Q: The target is large ribosomal subunit protein uL10 from Natranaerobius thermophilus: MKKTRQEKERMVEELTEKLSQAESAVLVDYRGLDVAQMNELRRQLGDSNVDFKVVKNTLTSIAAENAGIDEINQYLEGPVGIAFGYDDPVVPAKILNDFSKENEELEFKAAILGESVVGEEKVKNLAKLPSREELLGKVAGTFQAPIAGFAGACQGIIRKFVYAVDAVRQEKEDAS

The starting antibody Fv, numbered sequentially along each chain, is: VH: EVQLVQSGAEVKKPGASVKVSCKASGYTLTFGIMYWVRQAPGQGLEWIGEIGLPRGRPNFNEKFKSRATLTVDTSTSTAYLELSSLRSEDTAVYYCARKLVNDYWGQGTLVTVSS VL: DIQMTQSPSSLSASVGDRVTITCKASQNINKYLAWFQQKPGKAPKGLIYSASYLQSGVPSRFSGSGSGTDFTLTISSLQPEDFATYYCQQRYGRRSTFGQGTKVEIK

Predicted structure:
Amino acid sequence: MKKTRQEKERMVEELTEKLSQAESAVLVDYRGLDVAQMNELRRQLGDSNVDFKVVKNTLTSIAAENAGIDEINQYLEGPVGIAFGYDDPVVPAKILNDFSKENEELEFKAAILGESVVGEEKVKNLAKLPSREELLGKVAGTFQAPIAGFAGACQGIIRKFVYAVDAVRQEKEDAS
Amino acid sequence: EVQLVQSGAEVKKPGASVKVSCKASGYTLTFGIMYWVRQAPGQGLEWIGEIGLPRGRPNFNEKFKSRATLTVDTSTSTAYLELSSLRSEDTAVYYCARKLVNDYWGQGTLVTVSS
Amino acid sequence: DIQMTQSPSSLSASVGDRVTITCKASQNINKYLAWFQQKPGKAPKGLIYSASYLQSGVPSRFSGSGSGTDFTLTISSLQPEDFATYYCQQRYGRRSTFGQGTKVEIK
């Protein structure tokens, strides 16, 4: 009990590191999921190297400030889980979206893309973009050409598109 | 134990540039925010800007945006502030600081700009 | 930019006094406020983060409160080592600002 400050500081530091290093992070409301559903969600995310953590909102707010993304504070209400993607920015959203089709209790709240925060609608749009592996599979089935270069270029275009849409939104907010 | 150790005092002429280093020990510069503050003689603290780690874009006080550059070298755990087109009013102690749960400050670097 | 206004600019107090310093933001900054202590010739020292949480090693006589636009630093019983200049800093978003400072002097 008397180690609460040290434990709290460690938890904040860990969250700050995850938020700083992730390519994307997706915030979800997991209310209504039972233990079996939650275990399955963790398994599916883990299979794709997506780190999932149920978080305390007060600690996450401090970590978000420390990572320079305190805009997520408006979404830190009620139960929050965060899926951290360190490689492909669309993978966390795709897995969560697919899971939510069979488990309607899971709902999107927001996502962090680089240094930008986007709301539920844009997260759903992100989930609809092809992953790198999906692009690679489609190219292999259609063209039979050298595939790695094409898939890499497509993924780069998707990444740039997501960042460009967010940058345009940011400019409109700053201008108004 | 986290420590931030800054480079030594500098004397510069107007129009020159200065690059202040801030080396971290006891922790790596791989996440969180490093920020820079200056204090002119007899004055209060003035925030210059900050950089998110490891890959964040720097953000600046508008006053410095055109003249300041913030960088981090993660292999040496060293952050840098470069300020160009120096004027006499840039004479100040320059501090680096680390924002996490606790704030850690470098010892300060006096930059004197005189003609 | 968010302006931070500290009150008072300076004050004189005796050892054992309760000291209150206020900081007012020009817009809502939620709880994203820090307090710092600075002694002459020294780097600032962090006291409070997120408006009310003590930083490590800070004596319990220091406390912070407030949210939104109005914030307070309180020293419950002033000690000789507490004579210093105190600054607030807003950390809302990616562009921070400091208050102008409050000098606490021995009476």
């Amino acid at each position: 009990m008397k180690k609460t400050r040290q434990e709290k500081e460690r938890m904040v530091e860990e969250l700050t590191e995850k938020l700083s290093q992730a390519e994307s992070a997706v915030l979800v409301d997991y209310r209504g999921l039972d233990v079996a559903q939650m275990n399955e969600l963790r398994r599916q995310l883990g299979d794709s190297n997506v780190d999932f953590k149920v978080v305390k909102n007060t600690l996450t707010s401090i970590a978000a400030e420390n990572a320079g993304i305190d805009e997520i504070n408006q979404y830190l209400e009620g139960p929050v889980g965060i899926a951290f993607g360190y490689d492909d920015p669309v993978v966390p959203a795709k897995i969560l979206n697919d899971f939510s089709k069979e488990n309607e209790e899971l709902e999107f709240k927001a996502a962090i893309l680089g240094e930008s925060v986007v709301g539920e609608e844009k997260v759903k749009n992100l989930a609809k973009l092809p992953s790198r592996e999906e692009l690679l599979g489609k190219v292999a089935g259609t063209f039979q050409a050298p595939i790695a270069g094409f898939a890499g270029a497509c993924q780069g275009i998707i990444r740039k598109f997501v960042y460009a849409v967010d940058a345009v939104r940011q400019e409109k907010e700053d201008a108004s | 134990e986290v420590q931030l150790v800054q480079s030594g005092a500098e004397v510069k002429k107007p129009g020159a540039s200065v690059k202040v280093s801030c080396k971290a020990s006891g922790y790596t510069l791989t996440f969180g925010i490093m920020y820079w503050v200056r204090q002119a003689p007899g004055q209060g603290l003035e925030w210059i800007g900050e950089i998110g780690l490891p890959r964040g874009r720097p953000n600046f006080n508008e006053k410095f945006k055109s003249r300041a550059t913030l960088t981090v070298d993660t292999s040496t755990s060293t952050a840098y502030l470069e300020l160009s087109s120096l004027r006499s009013e840039d004479t100040a102690v320059y501090y680096c600081a680390r924002k996490l749960v606790n704030d850690y400050w470098g010892q300060g670097t006096l930059v004197t700009v005189s003609s | 930019d968010i302006q931070m206004t500290q009150s008072p600019s300076s004050l004189s107090a005796s050892v054992g006094d309760r000291v209150t310093i206020t900081c007012k933001a020009s817009q809502n900054i939620n709880k994203y406020l820090a307090w710092f202590q600075q002694k002459p010739g020294k780097a600032p020292k962090g006291l409070i983060y997120s408006a009310s949480y003590l930083q490590s090693g800070v004596p319990s006589r220091f406390s912070g409160s407030g949210s939104g636009t109005d914030f307070t630093l309180t020293i419950s019983s002033l000690q000789p080592e507490d004579f210093a200049t105190y600054y607030c800093q807003q950390r809302y978003g990616r562009r921070s600002t400091f208050g102008q400072g409050t000098k606490v002097e021995i009476k």

All structures and binding outcomes here are computed, not measured.

What happens with VH L53→Y and VL R94→G?

A: The predicted effect is strongly negative, so the starting design remains the working design. VH L53 in CDR-H2 only grazes target S20, while VL R94 in CDR-L3 rests against target G68 and forms a salt bridge with E115. The variant has no reliable pose. Losing the charge pair or crowding in a tyrosine could be responsible.

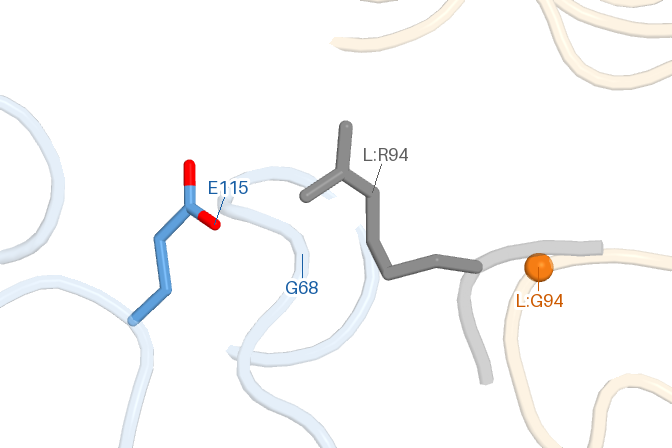
VL R94→G near target G68 and E115, with the old side chain gray, the new one orange and target residues blue. In every panel, a dashed line is a polar contact in that particular model; some don't hold up in repeat predictions, and the text doesn't count them.

Q: What about VH G52→L with VL Y32→R?

A: The predicted effect is positive, and both edits enter the working design. VH G52 in CDR-H2 has no stable contact, whereas leucine reaches target E115. VL Y32 in CDR-L1 hydrogen-bonds to target S61 and packs against E65 and D70. Arginine keeps that packing and adds salt bridges to both acids. Either edit could supply the gain, which comes despite VH L100 losing its packing on target E13 and T16.

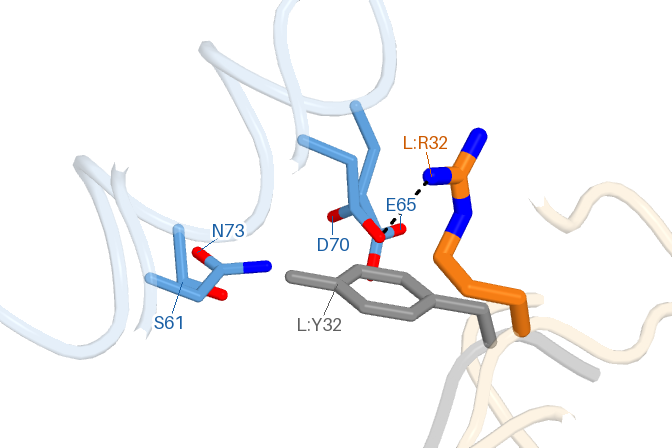
VL Y32→R with target S61, E65, D70 and N73.

Q: And VH G32→L with VL Q55→E?

A: This pair has a large negative predicted effect and is dropped. The original residues bind through their backbones, VH G32 in CDR-H1 to target S20 and VL Q55 in CDR-L2 to target R5. No trustworthy pose emerges afterward. Glycine may permit a close approach that leucine blocks, though the VL edit could also matter.

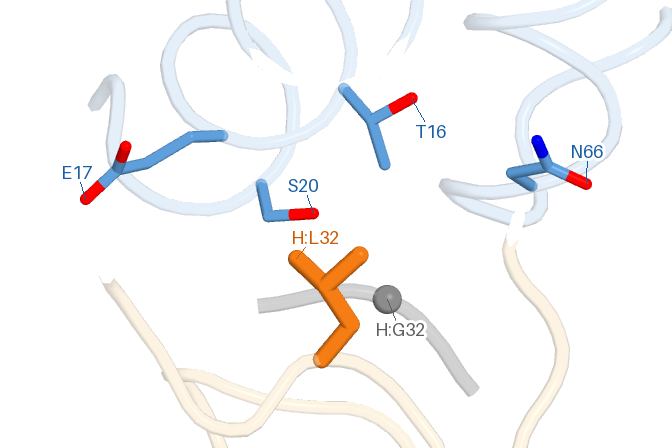
VH G32→L, laid onto the earlier design's pose, with target T16, E17, S20 and N66.

Q: Suppose VH G32→L comes with VH F31→M and VL L54→F?

A: The predicted effect is strongly negative again. In the working design, VH F31 lies against target T16 and E17, and the backbone of VL L54 hydrogen-bonds to target R5. The variant cannot be placed with confidence. Both variants carrying VH G32→L lose their pose, which casts suspicion on that edit without isolating it.

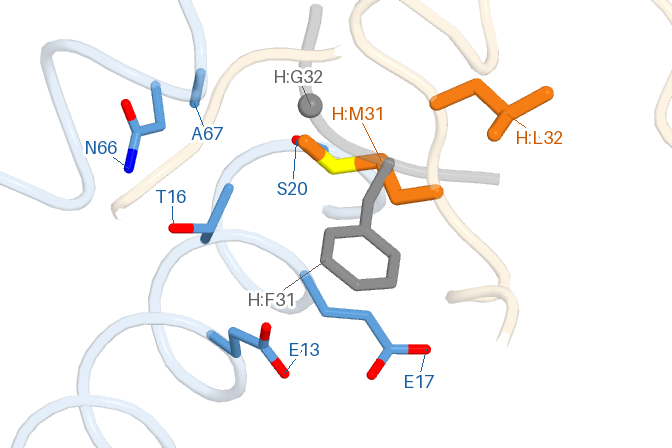
VH F31→M and G32→L, laid onto the earlier design's pose, with target E13, T16, E17, S20, N66 and A67.

Q: What does VH I33→L do alone?

A: Its predicted effect is negative, and the working design stays put. This CDR-H1 isoleucine packs against target N66, which leucine only brushes. VH L52 also shifts from target E115 to G68. Moving the side chain's branch point seems to loosen the fit in this setting.

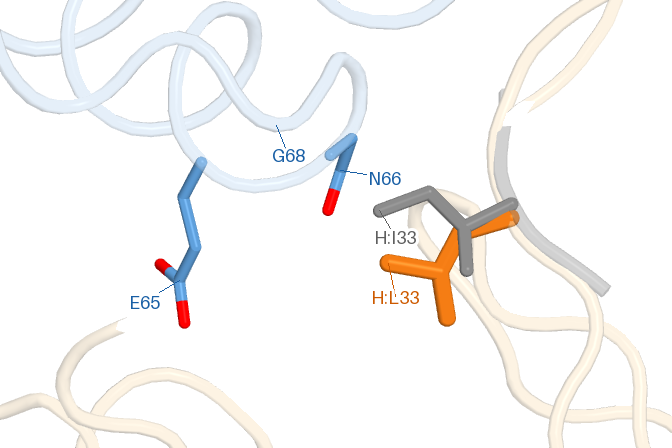
VH I33→L with target E65, N66 and G68.

Q: And VH I33→L together with VH P58→A and VL K31→D?

A: Here the predicted effect is positive, and all three edits are carried forward. VH L33 only skims target E65 and N66, and neither VH 58 nor VL 31 has a lasting contact before or after. Elsewhere, VH R55 gains packing on target G114 and E115, and VL R32 bonds to the backbone of target S61. VH L52 and VL R94 lose contacts with target E115.

Since VH I33→L alone is unfavorable, one or both companions apparently help indirectly, perhaps by adjusting the loops. The contacts do not settle how.

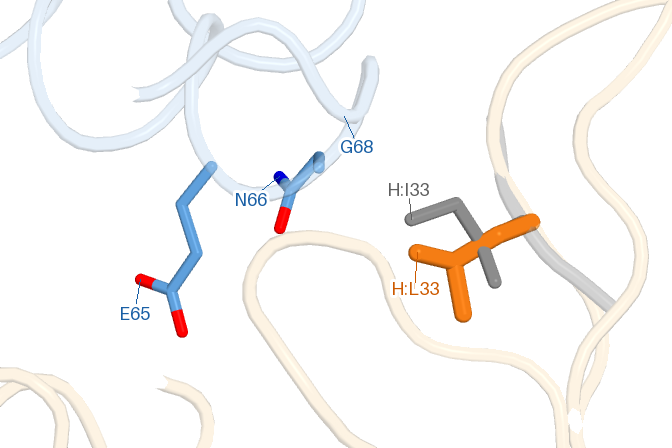
VH I33→L with target E65, N66 and G68.

Q: What comes of VH L52→F?

A: A positive predicted effect, and this becomes the working design. Leucine by now packs on target G68 alone, whereas phenylalanine covers N66, A67 and G68. A flat ring plausibly suits this helix end, where small residues leave the backbone accessible. VH R57 gains a hydrogen bond to the backbone of target G68, and VH K99 gains one to N66, although VL R32 lets go of S61.

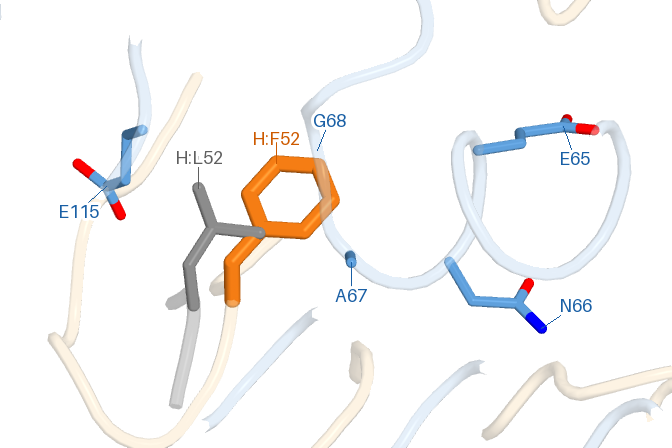
VH L52→F with target E65, N66, A67, G68 and E115.

Q: How about VH L33→W, F52→L and P54→L?

A: The predicted effect is heavily negative, so none is kept. In the working design, VH L33 packs on target N66 and shares a backbone hydrogen bond with it, VH F52 sits alongside, and VH P54 rests on target S20 and Q21. The variant yields no dependable pose. It undoes the favorable ring, and tryptophan's bulk or the loss of proline's rigidity may add to the cost.

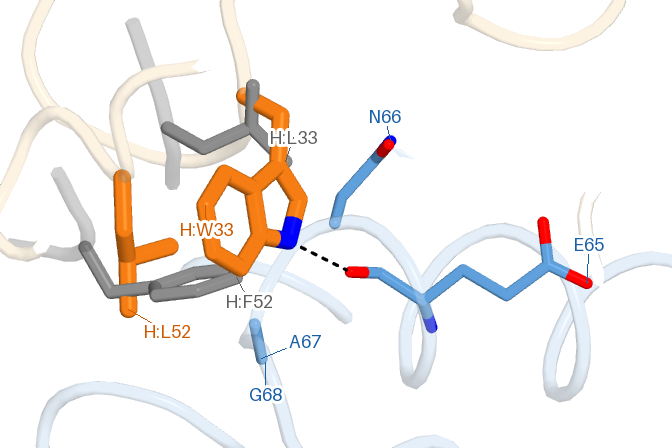
VH F52→L and L33→W with target E65, N66, A67 and G68.

Q: What about VH F52→I, L100→G and N102→D?

A: These have a large negative predicted effect and are discarded. VH I52 retains target A67 and G68 but misses N66. In CDR-H3, VH L100 packs on target E13 and T16 and bonds through its backbone to N66, while glycine hardly reaches I62 and N66. VH D102 gains a salt bridge to target R5, but puts a negative charge beside E9, formerly the asparagine's hydrogen-bond partner. CDR-H1 also loses its backbone bonds to target S20 and Q21. Reduced packing and repulsion may both contribute.

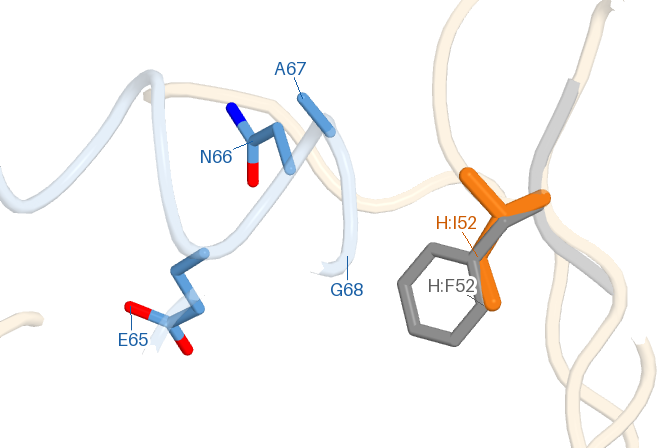
VH F52→I with target E65, N66, A67 and G68.

Q: And VH F31→Y?

A: The predicted effect is essentially neutral, and phenylalanine stays. Both rings pack on target E13, T16 and E17, and tyrosine adds a hydrogen bond to E13. That bond may merely repay the cost of taking the hydroxyl and carboxylate away from water.

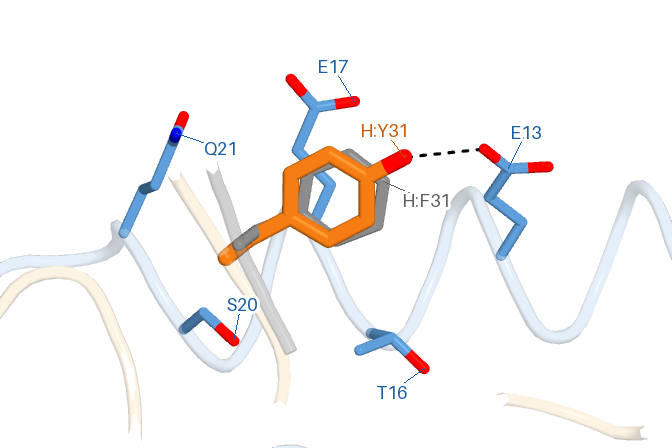
VH F31→Y with target E13, T16, E17, S20 and Q21.

Q: What follows from VH L33→N, VH F52→S and VL R32→N?

A: The predicted effect is sharply negative, leaving the working design unchanged. VH N33 still packs on target N66 and bonds to the backbone of E65. VH S52 trades the ring's packing for a bond to the backbone of target G68. VL N32 bonds to target S61 and N73 but gives up the salt bridges to E65 and D70. VH E50 also ends up near the like-charged target D70. Taken together, the new hydrogen bonds appear to be poor substitutes for packing and charge pairing.

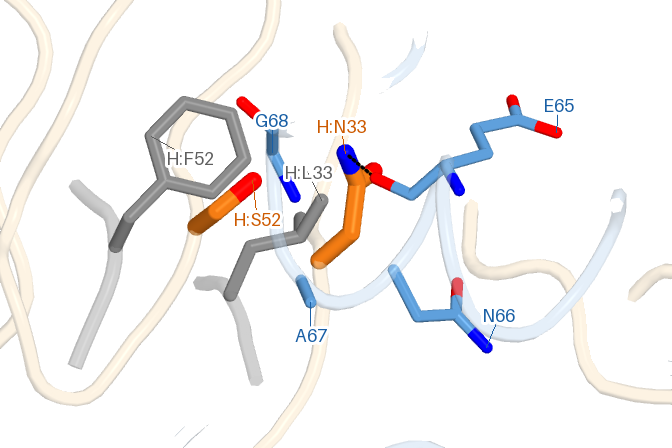
VH F52→S and L33→N with target E65, N66, A67 and G68.

Q: What about VH R57→Y with VH N102→R?

A: The pair's predicted effect is negative, and it is not adopted. VH R57 in CDR-H2 bonds to the backbone of target G68 and both packs against and forms a salt bridge with E115. Tyrosine preserves only the packing. VH R102 barely reaches target E9 despite its complementary charge, so the asparagine's hydrogen bond goes too. Either loss could matter.

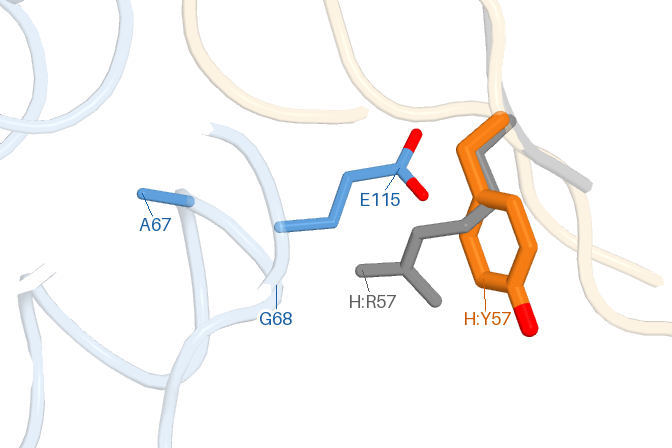
VH R57→Y with target A67, G68 and E115.

Q: And VH R57→Q alone?

A: Strongly negative is the predicted effect, so arginine remains. Glutamine also packs on target E115 without the salt bridge or the bond to G68. VH T30 loses its backbone bond to target Q21, and VH R55 its packing on E115. Arginine's charge and reach therefore seem important. The contacts do not clearly explain why the tyrosine variant suffers less.

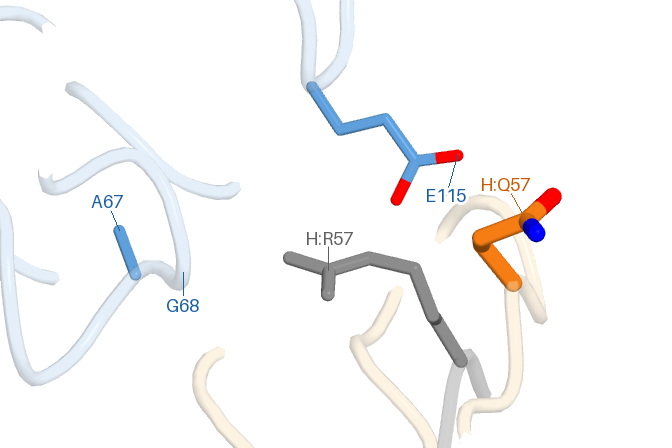
VH R57→Q with target A67, G68 and E115.

Q: What does VL R91→N do?

A: It has a negative predicted effect and is set aside. Both side chains at this CDR-L3 position make only glancing contact with target E65, but VH K99 loses its hydrogen bond to target N66. The arginine may support neighboring residues or offer longer-range attraction to the acidic surface.

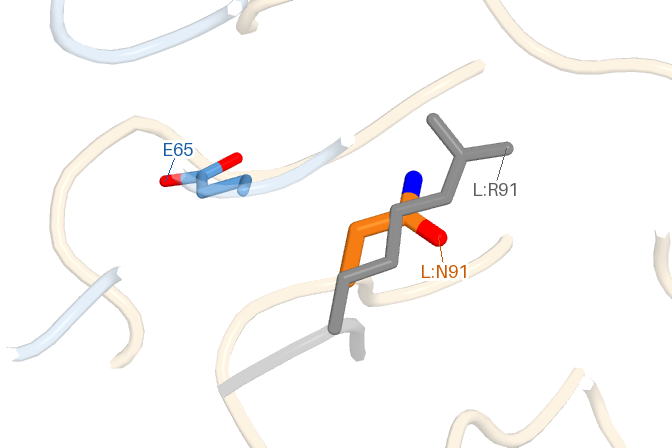
VL R91→N with target E65.

Q: And VH T30→Y, K99→L and L100→Y?

A: The predicted effect is very negative, and the working design stands. VH T30 bonds through its backbone to target Q21, VH K99 pairs with target E65 and bonds to N66, and VH L100 packs on target E13 and T16. The variant has no credible pose. Lost charge and added bulk are both plausible causes.

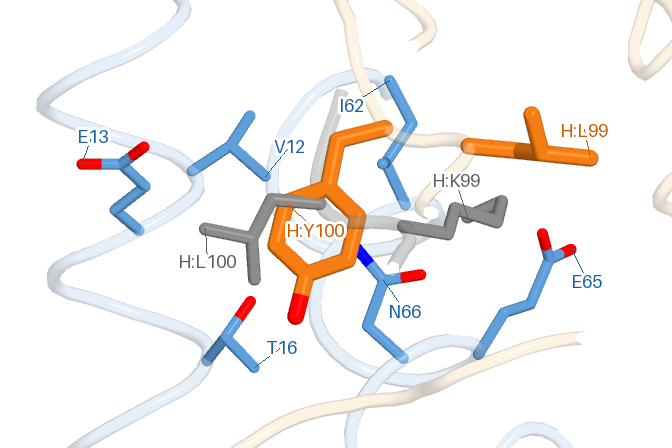
VH L100→Y and K99→L with target V12, E13, T16, I62, E65 and N66.

Q: Which design is best overall?

A: The one carrying VH I33→L, G52→F and P58→A with VL K31→D and Y32→R. Its predicted binding is far better than the start's, and its interface is modelled with confidence: VH: EVQLVQSGAEVKKPGASVKVSCKASGYTLTFGLMYWVRQAPGQGLEWIGEIFLPRGRANFNEKFKSRATLTVDTSTSTAYLELSSLRSEDTAVYYCARKLVNDYWGQGTLVTVSS VL: DIQMTQSPSSLSASVGDRVTITCKASQNINDRLAWFQQKPGKAPKGLIYSASYLQSGVPSRFSGSGSGTDFTLTISSLQPEDFATYYCQQRYGRRSTFGQGTKVEIK

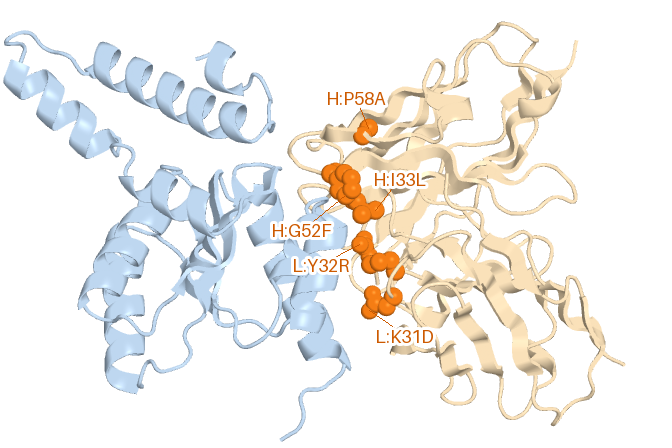
The whole final complex, with the target pale blue, the binder pale orange and side chains that differ from the start as orange spheres.

Q: What does this target want from a binder?

A: The predictions favor positive charges facing its acids, with VH R57 at target E115, VH K99 at E65, and VL R32 at E65 and D70. They also favor phenylalanine at VH 52 over target N66 to G68, and keeping VL R91 despite its slight contact. Single edits support the choices at VH 52, VH 57 and VL 91, while the others rest on combined changes.

Along the target helix spanning E9 to Q21, the favored design uses phenylalanine at VH 31 (tyrosine does about as well), leucine at VH 100 and asparagine at VH 102, with VH G32 and P54 against S20. The predictions argue against neutralizing the basic residues or shrinking VH 52 and, more tentatively, against shrinking VH 100, adding bulk at VH 32 or 33, or placing an acid beside target E9.